Reading a nanobody interface on 6-carboxytetrahydropterin synthase, one variant at a time

The target is 6-carboxytetrahydropterin synthase from Sarcina, and the binder is a nanobody.

Target sequence: MNYQYKFKFYVSARHYSNIAGTPTILHPHTWELTLLLTTSNNQLIQFSYLESKISQYLKNFEQKSLNTLEVFINKNCTTEDIAYTFFEDLSNVVLKDDIVLDCLELSENPTRTFIVKR

Starting nanobody sequence, the first baseline: QVQLQESGGGLVQAGGSLRLSCAASGSSFTFMIMGWYRQAPGKQRELVAHSDNTGYTDYADSVKGRFTISRDNAKNTVYLQMNSLKPEDTAVYYCNAVGANSEGLNVSYWGQGTQVTVSS

Backbone model:
């Protein structure tokens, strides 16, 4: 039997992106992140520990203009690019504890969600 | 294409002030996110302040209340007013500009840096 956990986080930041050759104005979003994590069989997770590790990673983006961050240079900094970046980085963060990030969902608002799966 | 040239660095006593300038050449200065970064020997480069194209400013916690970023769009220049300087502010200060290139990619431009040394 394999266990899977779902966690939700929020990140408030500013960004702009280039849509069809036209850059948008730098503007704020609060994104909702949903993470689906798989552990080894019968392995207990201390939720506060895992939540703290993920929150420490996300703090690097909180209240920032994302386009100025090194990880977003040479990218379009769209919600899709942000989601992909979060998925790759958080996969590595949790892998150190033998946890697999299966899915990341990033929502700009309740009606639109971008999903990155393994 | 953007070229950045810093000036105003130097040696100053702790508690003193300096004003750094960064002149930008090229079009689109008004639309760019302008910033100041610093790098002390043996340390990673860190953000000091930036000013976005909407007038919003952001500061590193270590400099809040002491440093002020401003920009003069008519002169294509960004400034960093540094007050109440401390020895830990000693670093090379780099001007940075971020904007979209002709391919729509987010790109970053850097100046050559100016040394700031704060003696105790």
């Amino acid at each position: 039997m394999n266990y899977q956990y779902k966690f939700k986080f929020y990140v408030s930041a500013r960004h702009y992106s280039n849509i069809a050759g036209t850059p948008t104005i730098l503007h704020p979003h609060t994104w909702e992140l949903t993470l689906l994590l798989t552990t080894s069989n019968n392995q207990l997770i201390q939720f506060s520990y895992l939540e703290s590790k993920i929150s420490q990673y996300l703090k690097n983006f909180e209240q920032k203009s994302l386009n100025t961050l090194e990880v977003f240079i040479n990218k379009n900094c769209t919600t899709e690019d942000i989601a992909y970046t979060f998925f790759e980085d958080l996969s590595n963060v949790v892998l150190k504890d033998d946890i697999v990030l299966d899915c990341l969902e990033l929502s700009e608002n309740p009606t639109r969600t971008f999903i990155v799966k393994r | 294409q953007v070229q950045l040239q810093e000036s105003g660095g130097g040696l100053v006593q702790a508690g003193g002030s300096l004003r750094l300038s960064c002149a930008a050449s090229g079009s689109s200065f008004t639309f760019m996110i302008m910033g100041w970064y610093r790098q002390a020997p043996g340390k990673q480069r860190e953000l000091v302040a930036h000013s976005d194209n909407t007038g919003y400013t952001d500061y590193a916690d270590s400099v809040k209340g002491r440093f002020t970023i401003s920009r003069d769009n008519a002169k294509n220049t960004v400034y960093l007013q540094m007050n109440s300087l401390k020895p830990e502010d000693t670093a090379v200060y780099y001007c940075n500009a971020v904007g979209a290139n002709s391919e729509g990619l987010n790109v970053s431009y850097w100046g050559q840096g100016t040394q700031v040394t704060v003696s105790s």

The structures and binding effects reported here are computed, not measured, and however plausible they look, they remain predictions.

The first variant is V107T, in CDR3 (residues are numbered sequentially along each chain). In the baseline, V107 makes only slight contact with the target's I73 and N74. Predicted affinity is essentially unchanged, and the baseline stays as it is. T107 has no steady contact with the target, while Y56 of the binder gains a hydrogen bond to the backbone of Q63. Since V107 contributes little to begin with, a small polar replacement probably has little to disturb.

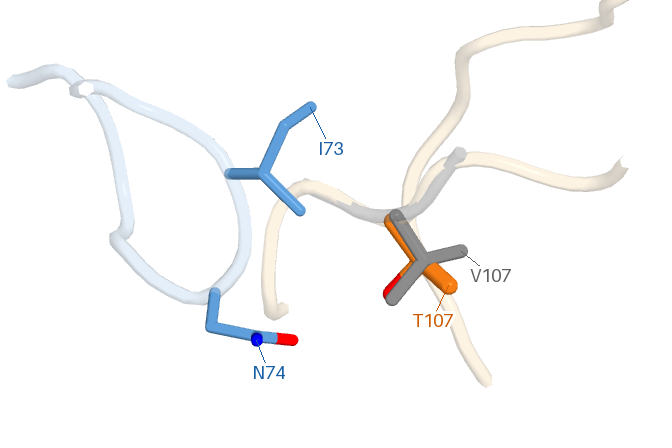
Close-up of V107T beside target residues I73 and N74, with the old side chain in gray, the new one in orange and the target's residues in blue. Only one of the repeated predictions is pictured each time, with dashes for its possible hydrogen bonds; the discussion ignores those that don't recur across predictions.

Next comes G104S + N106I, also in CDR3. G104 lies lightly against N18 and N76. N106 does far more: it hydrogen-bonds to Y16 and to the backbone of N67 and F72, rests against N67, and pairs backbone to backbone with N74 and K75. The variant is predicted to destabilize the complex severely, so the baseline is kept. The model finds no dependable placement for it. Isoleucine cannot replace the hydrogen bonds of the asparagine side chain, which is a likely factor, but the two substitutions are not separated here.

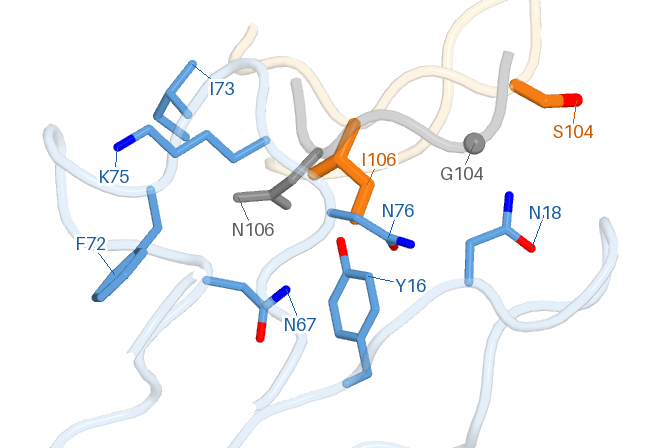
G104S + N106I laid onto the earlier design's pose, with target residues Y16, N18, N67, F72, I73, K75 and N76.

T54L + V98A pairs a CDR2 position with a CDR3 position. T54 sits loosely near I25 and L26, and V98 lies against N67 and T68. Predicted affinity decreases sharply, and both substitutions are dropped. No trustworthy binding pose emerges, so there are no new contacts to compare. Alanine offers less nonpolar surface than valine, which may weaken the contact with N67 and T68, though the share owed to T54L is unknown.

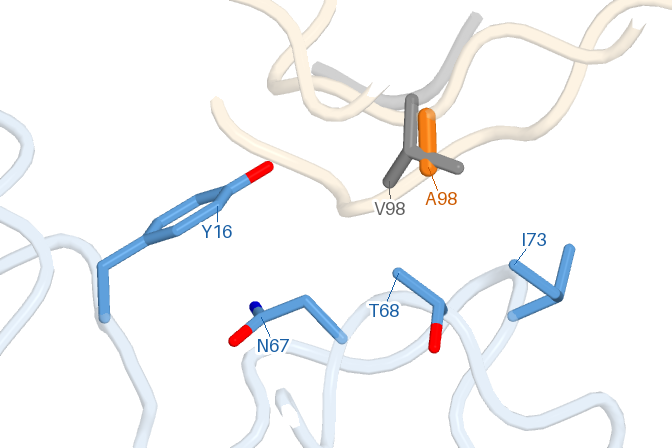
Close-up of V98A, with target residues Y16, N67, T68 and I73.

The variant I33Q + G99W changes CDR1 and CDR3. I33 nestles against Y16, L26 and T68, while G99 has a light contact with Y16. The pair is predicted to destabilize the complex, and the baseline is unchanged. Its pose is uncertain. One plausible cause is the exchange of a nonpolar side chain for a polar one beside L26; another is the bulk of tryptophan where glycine had no side chain.

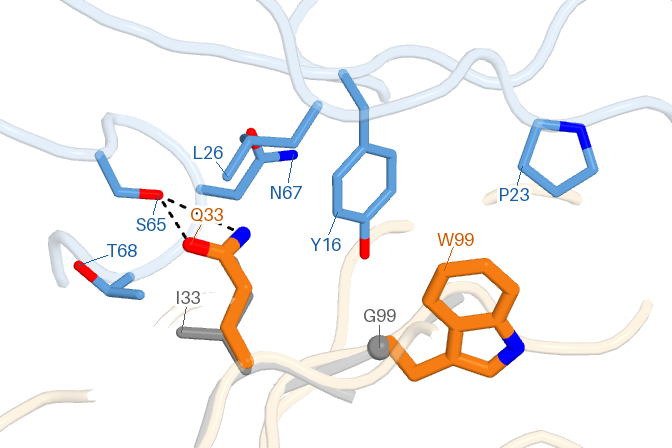
Close-up of I33Q + G99W, with target residues Y16, P23, L26, S65, N67 and T68.

H50Y is a single substitution in CDR2, where H50 touches T68. It leaves predicted affinity about where it was, and H50 is retained. Y50 now contacts S65 and hydrogen-bonds to both its side chain and its backbone. Elsewhere, Y56 gains a hydrogen bond to the backbone of Q63, D58 forms a salt bridge with K64, and A100 meets P23, while V98 loses T68. These contacts look favorable on balance, so they do not explain the flat result.

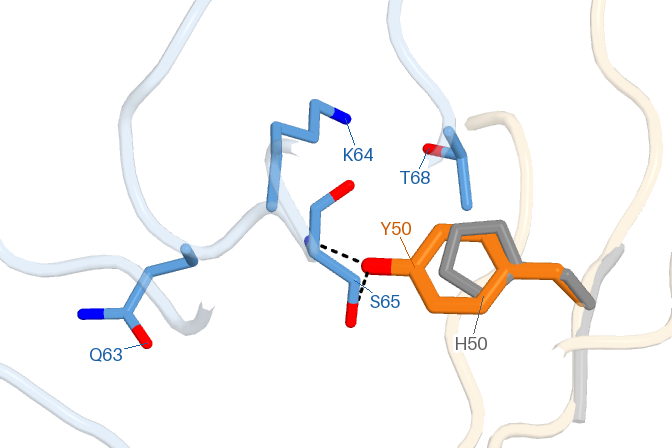
Close-up of H50Y, with target residues Q63, K64, S65 and T68.

In D52E + G99D, the CDR2 residue D52 starts in contact with L26, and G99 in CDR3 brushes Y16. The computed outcome is a large loss of affinity, and neither substitution is carried forward. The interface is not confidently modelled. D52E keeps the negative charge and adds length, whereas G99D introduces both a side chain and a charge, but this variant cannot say which change matters more.

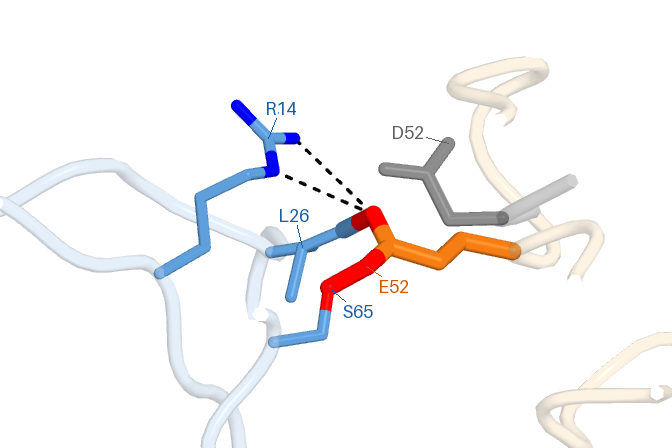
Close-up of D52E, with target residues R14, L26 and S65.

D52N + D58L alters two CDR2 positions. D52 again touches L26; D58 has no steady contact in this baseline. The complex is predicted to be strongly destabilized, and the baseline stands. With no reliable pose, the cause stays open. Asparagine does give up the negative charge of D52, in a loop whose Y56 touches the positively charged R14, and that may count against it.

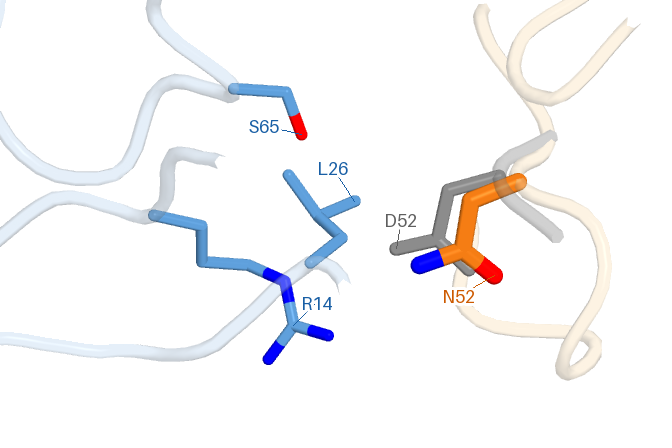
D52N laid onto the earlier design's pose, with target residues R14, L26 and S65.

D58L + N106R joins the same CDR2 substitution to one in CDR3. D58 has no steady partner, and N106 holds its hydrogen bonds to Y16 and to the backbone of N67 and F72, along with its backbone pairing to N74 and K75. Predicted affinity falls steeply, so the baseline does not change. The model cannot place the variant with confidence. Arginine is longer than asparagine and positively charged, so it may fit poorly close to K75, but D58L could also contribute.

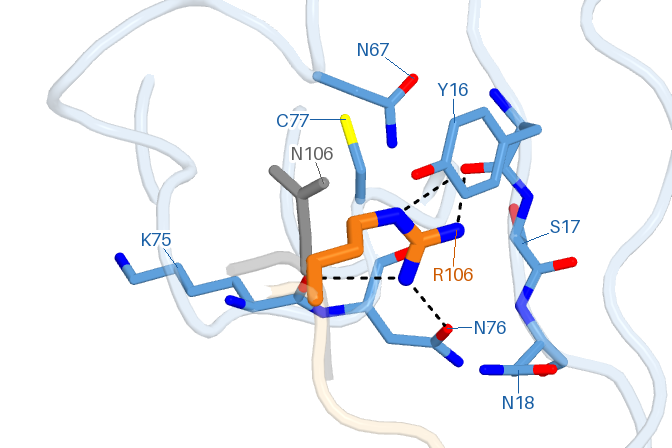
Close-up of N106R, with target residues Y16, S17, N18, N67, K75, N76 and C77.

I33Y + E103D returns to CDR1 and adds a CDR3 position. I33 touches Y16, L26 and T68, and E103 grazes N18. There is no meaningful predicted change, and the baseline keeps I33 and E103. Y33 preserves all three contacts, adds S65 and N67, and hydrogen-bonds to S65; M32 also reaches Y16 and P23. D103 has no steady contact. Tyrosine evidently can be accommodated at position 33 in the model, yet the additional contacts bring no predicted gain.

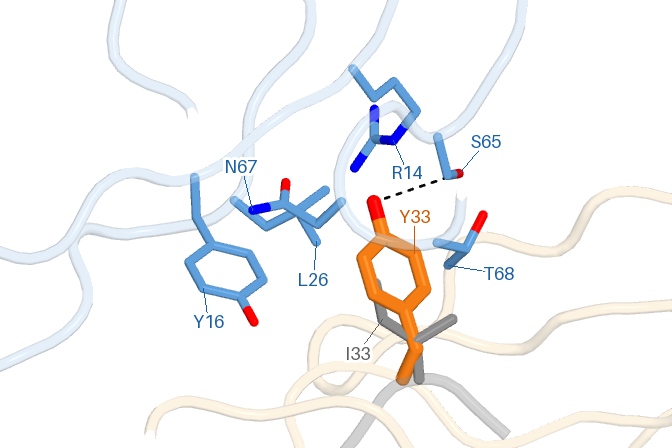
Close-up of I33Y, with target residues R14, Y16, L26, S65, N67 and T68.

N106S tests position 106 alone, replacing the asparagine that bonds to Y16 and to the backbone of N67 and F72. The substitution is predicted to weaken binding, and N106 remains. S106 keeps the backbone pairing with N74 and K75, hydrogen-bonds to N67 and touches I73, but the bonds to Y16 and to the backbone of N67 and F72 disappear. Serine's shorter side chain probably cannot serve as many partners at once.

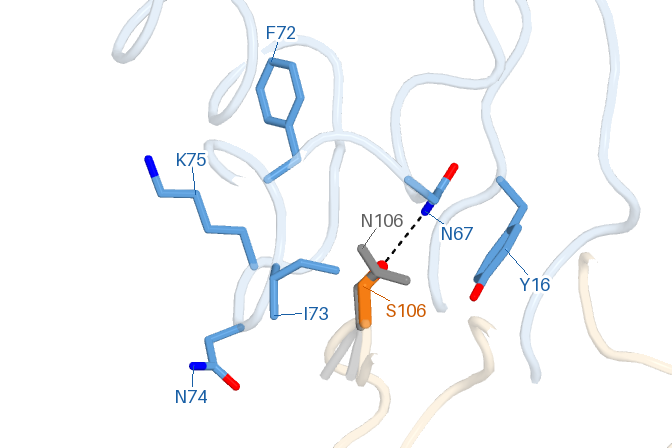
Close-up of N106S, with target residues Y16, N67, F72, I73, N74 and K75.

A100S is another single substitution in CDR3, at a residue with only a light contact to Y16. Predicted affinity increases, and S100 enters the baseline. The new side chain rests against P23. Serine is only slightly larger than alanine and adds a hydroxyl, but one new contact is a thin explanation for the gain.

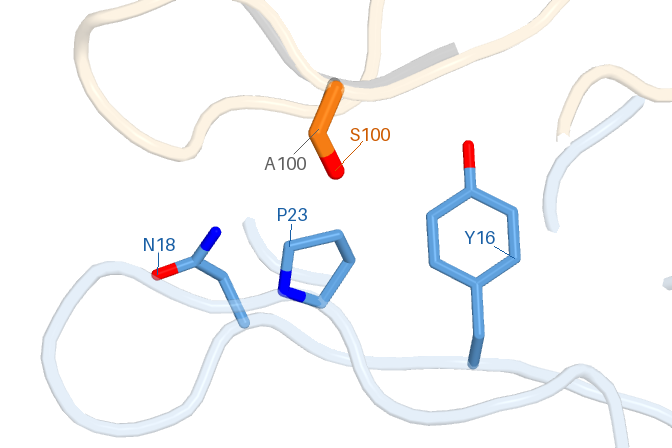
Close-up of A100S, with target residues Y16, N18 and P23.

S100F then tries a large aromatic side chain at the same position, where S100 touches P23. Predicted affinity barely moves, so the baseline retains serine. F100 spreads over Y16, S17, N18, P23 and N76, but two hydrogen bonds to Y16 are lost, one from the backbone of G99 and one from N106. The wider aromatic contact is probably offset by those losses.

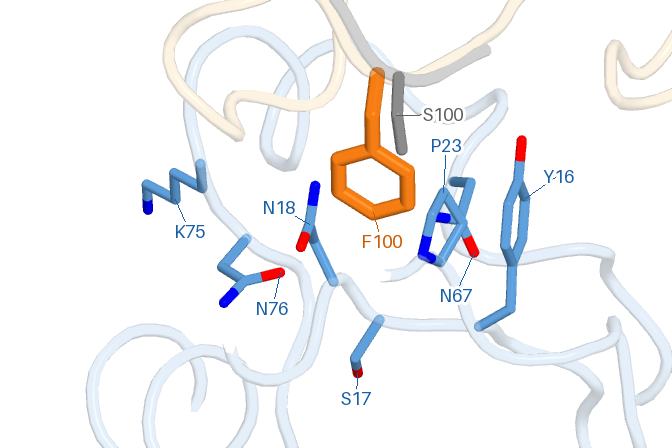
Close-up of S100F, with target residues Y16, S17, N18, P23, N67, K75 and N76.

H50Y + D52E combines two CDR2 substitutions. H50 touches T68; D52 forms a salt bridge with R14 and lies against L26. The pair is predicted to stabilize the complex, and both residues join the baseline. Y50 contacts S65 and T68 and hydrogen-bonds to the side chain and backbone of S65. E52 keeps the salt bridge and the L26 contact and adds a hydrogen bond to S65, although I33 loses Y16 and V98 loses T68. Glutamate's retained charge and greater length offer a reasonable explanation, but the gain belongs to the pair, since D52E is not tested alone.

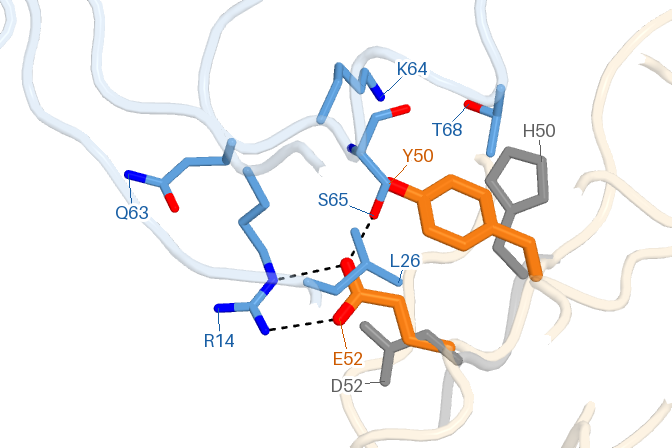
Close-up of H50Y + D52E, with target residues R14, L26, Q63, K64, S65 and T68.

Y56D + V98H alters CDR2 and CDR3. Y56 lies against R14 and hydrogen-bonds to the backbone of Q63, while V98 touches N67. The predicted loss of affinity is large, and the baseline is unaltered. No pose is credible enough to show new contacts. Aspartate lacks tyrosine's broad aromatic surface, and histidine is bulkier and more polar than valine; either could be responsible.

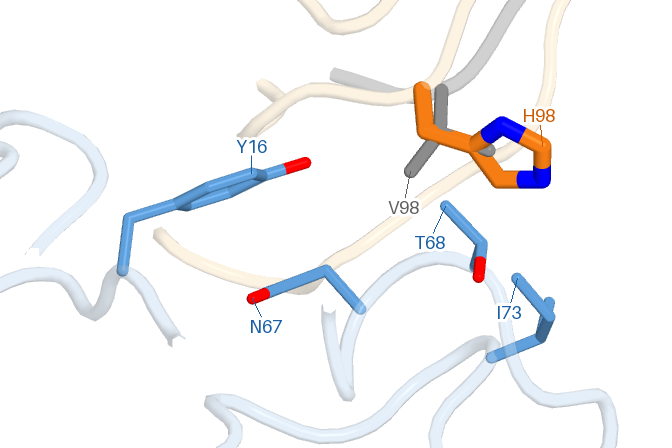
Close-up of V98H, with target residues Y16, N67, T68 and I73.

G104S now appears by itself. The backbone of G104 hydrogen-bonds to N18. This lone substitution is predicted to destabilize the complex badly, so G104 stays. The model again fails to settle on a placement. Even serine's small side chain may need room that glycine leaves free.

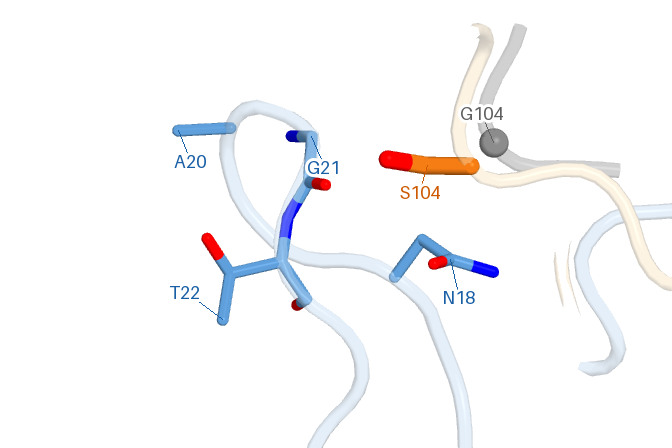
G104S laid onto the earlier design's pose, with target residues N18, A20, G21 and T22.

With D58F + S108H, the starting contacts are a salt bridge from D58 to K64 and a touch of S108 on I73. Predicted affinity increases, and both substitutions enter the baseline. F58 lies along Q63 and K64, while H108 hydrogen-bonds to the backbone of N67 and touches T68 and I73. M32 gains Y16, P23 and L26, and N106 loses one of its hydrogen bonds to N67. The larger aromatic side chains plausibly cover enough surface to repay the lost salt bridge, though their separate shares are unknown.

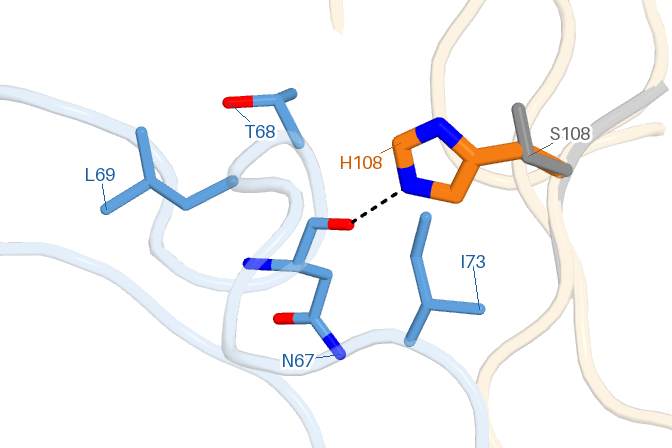
Close-up of S108H, with target residues N67, T68, L69 and I73.

Y50L + Y56N replaces two CDR2 tyrosines. Y50 contacts S65 and T68, with hydrogen bonds to S65, and Y56 touches R14 and bonds to the backbone of Q63. The variant has lower predicted affinity, and both tyrosines are kept. L50 retains only T68, and N56 has no steady contact. F58 gains R14 and V98 gains T68, but M32 loses Y16, P23 and L26. Losing tyrosine's combination of aromatic surface and hydroxyl is a likely reason.

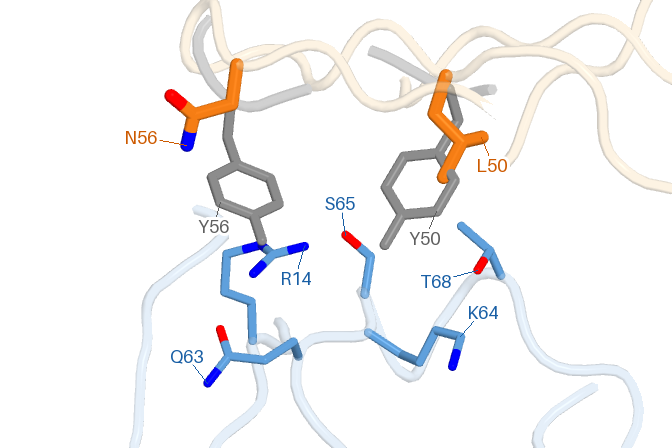
Close-up of Y50L + Y56N, with target residues R14, Q63, K64, S65 and T68.

The overall best design therefore carries H50Y, D52E, D58F, A100S and S108H, and its predicted affinity is far higher than that of the starting nanobody.

Final nanobody sequence: QVQLQESGGGLVQAGGSLRLSCAASGSSFTFMIMGWYRQAPGKQRELVAYSENTGYTFYADSVKGRFTISRDNAKNTVYLQMNSLKPEDTAVYYCNAVGSNSEGLNVHYWGQGTQVTVSS

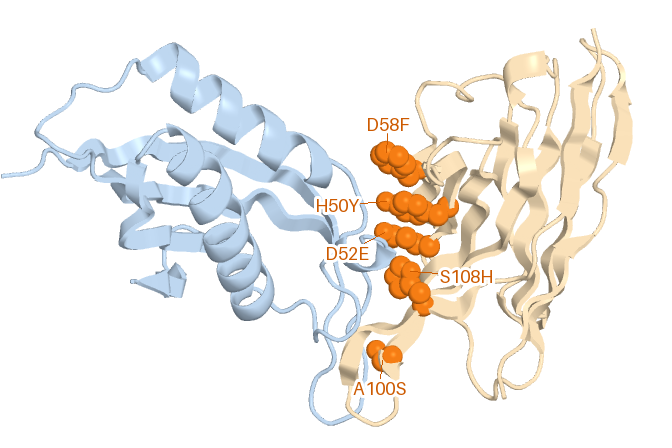
The whole final complex, with the target in pale blue, the binder in pale orange and the side chains that differ from the start as orange spheres.

What the predictions favor is a binder that matches the mixed character of this surface. In CDR2, they favor tyrosine at 50 and 56, where an aromatic ring and a hydroxyl can meet S65, T68, R14 and the backbone of Q63. Tyrosine at 50 shows no gain alone, only together with glutamate at 52. An acid at 52 suits the positively charged R14, and glutamate also reaches S65. Phenylalanine at 58 can lie along Q63 and K64; leucine there appears only in losing pairs, so its own effect is unclear.

In CDR3, N106 is the best-supported polar anchor, because serine alone weakens the prediction; isoleucine and arginine also fare badly, but in combinations. G104 should stay glycine, as serine is strongly disfavored even by itself. Serine at 100 is favored over alanine, while phenylalanine brings no further gain. Histidine at 108 is promising beside N67, T68 and I73, though it is tested only with F58. Position 107 appears tolerant of a small change.

Some cautions rest on paired substitutions and so stay provisional: keep a nonpolar or aromatic residue at 33, keep valine at 98, and avoid adding a side chain at G99. More broadly, the predictions advise against trading a side chain that already serves several target residues for one that reaches fewer, and against assuming that more contacts always mean tighter binding.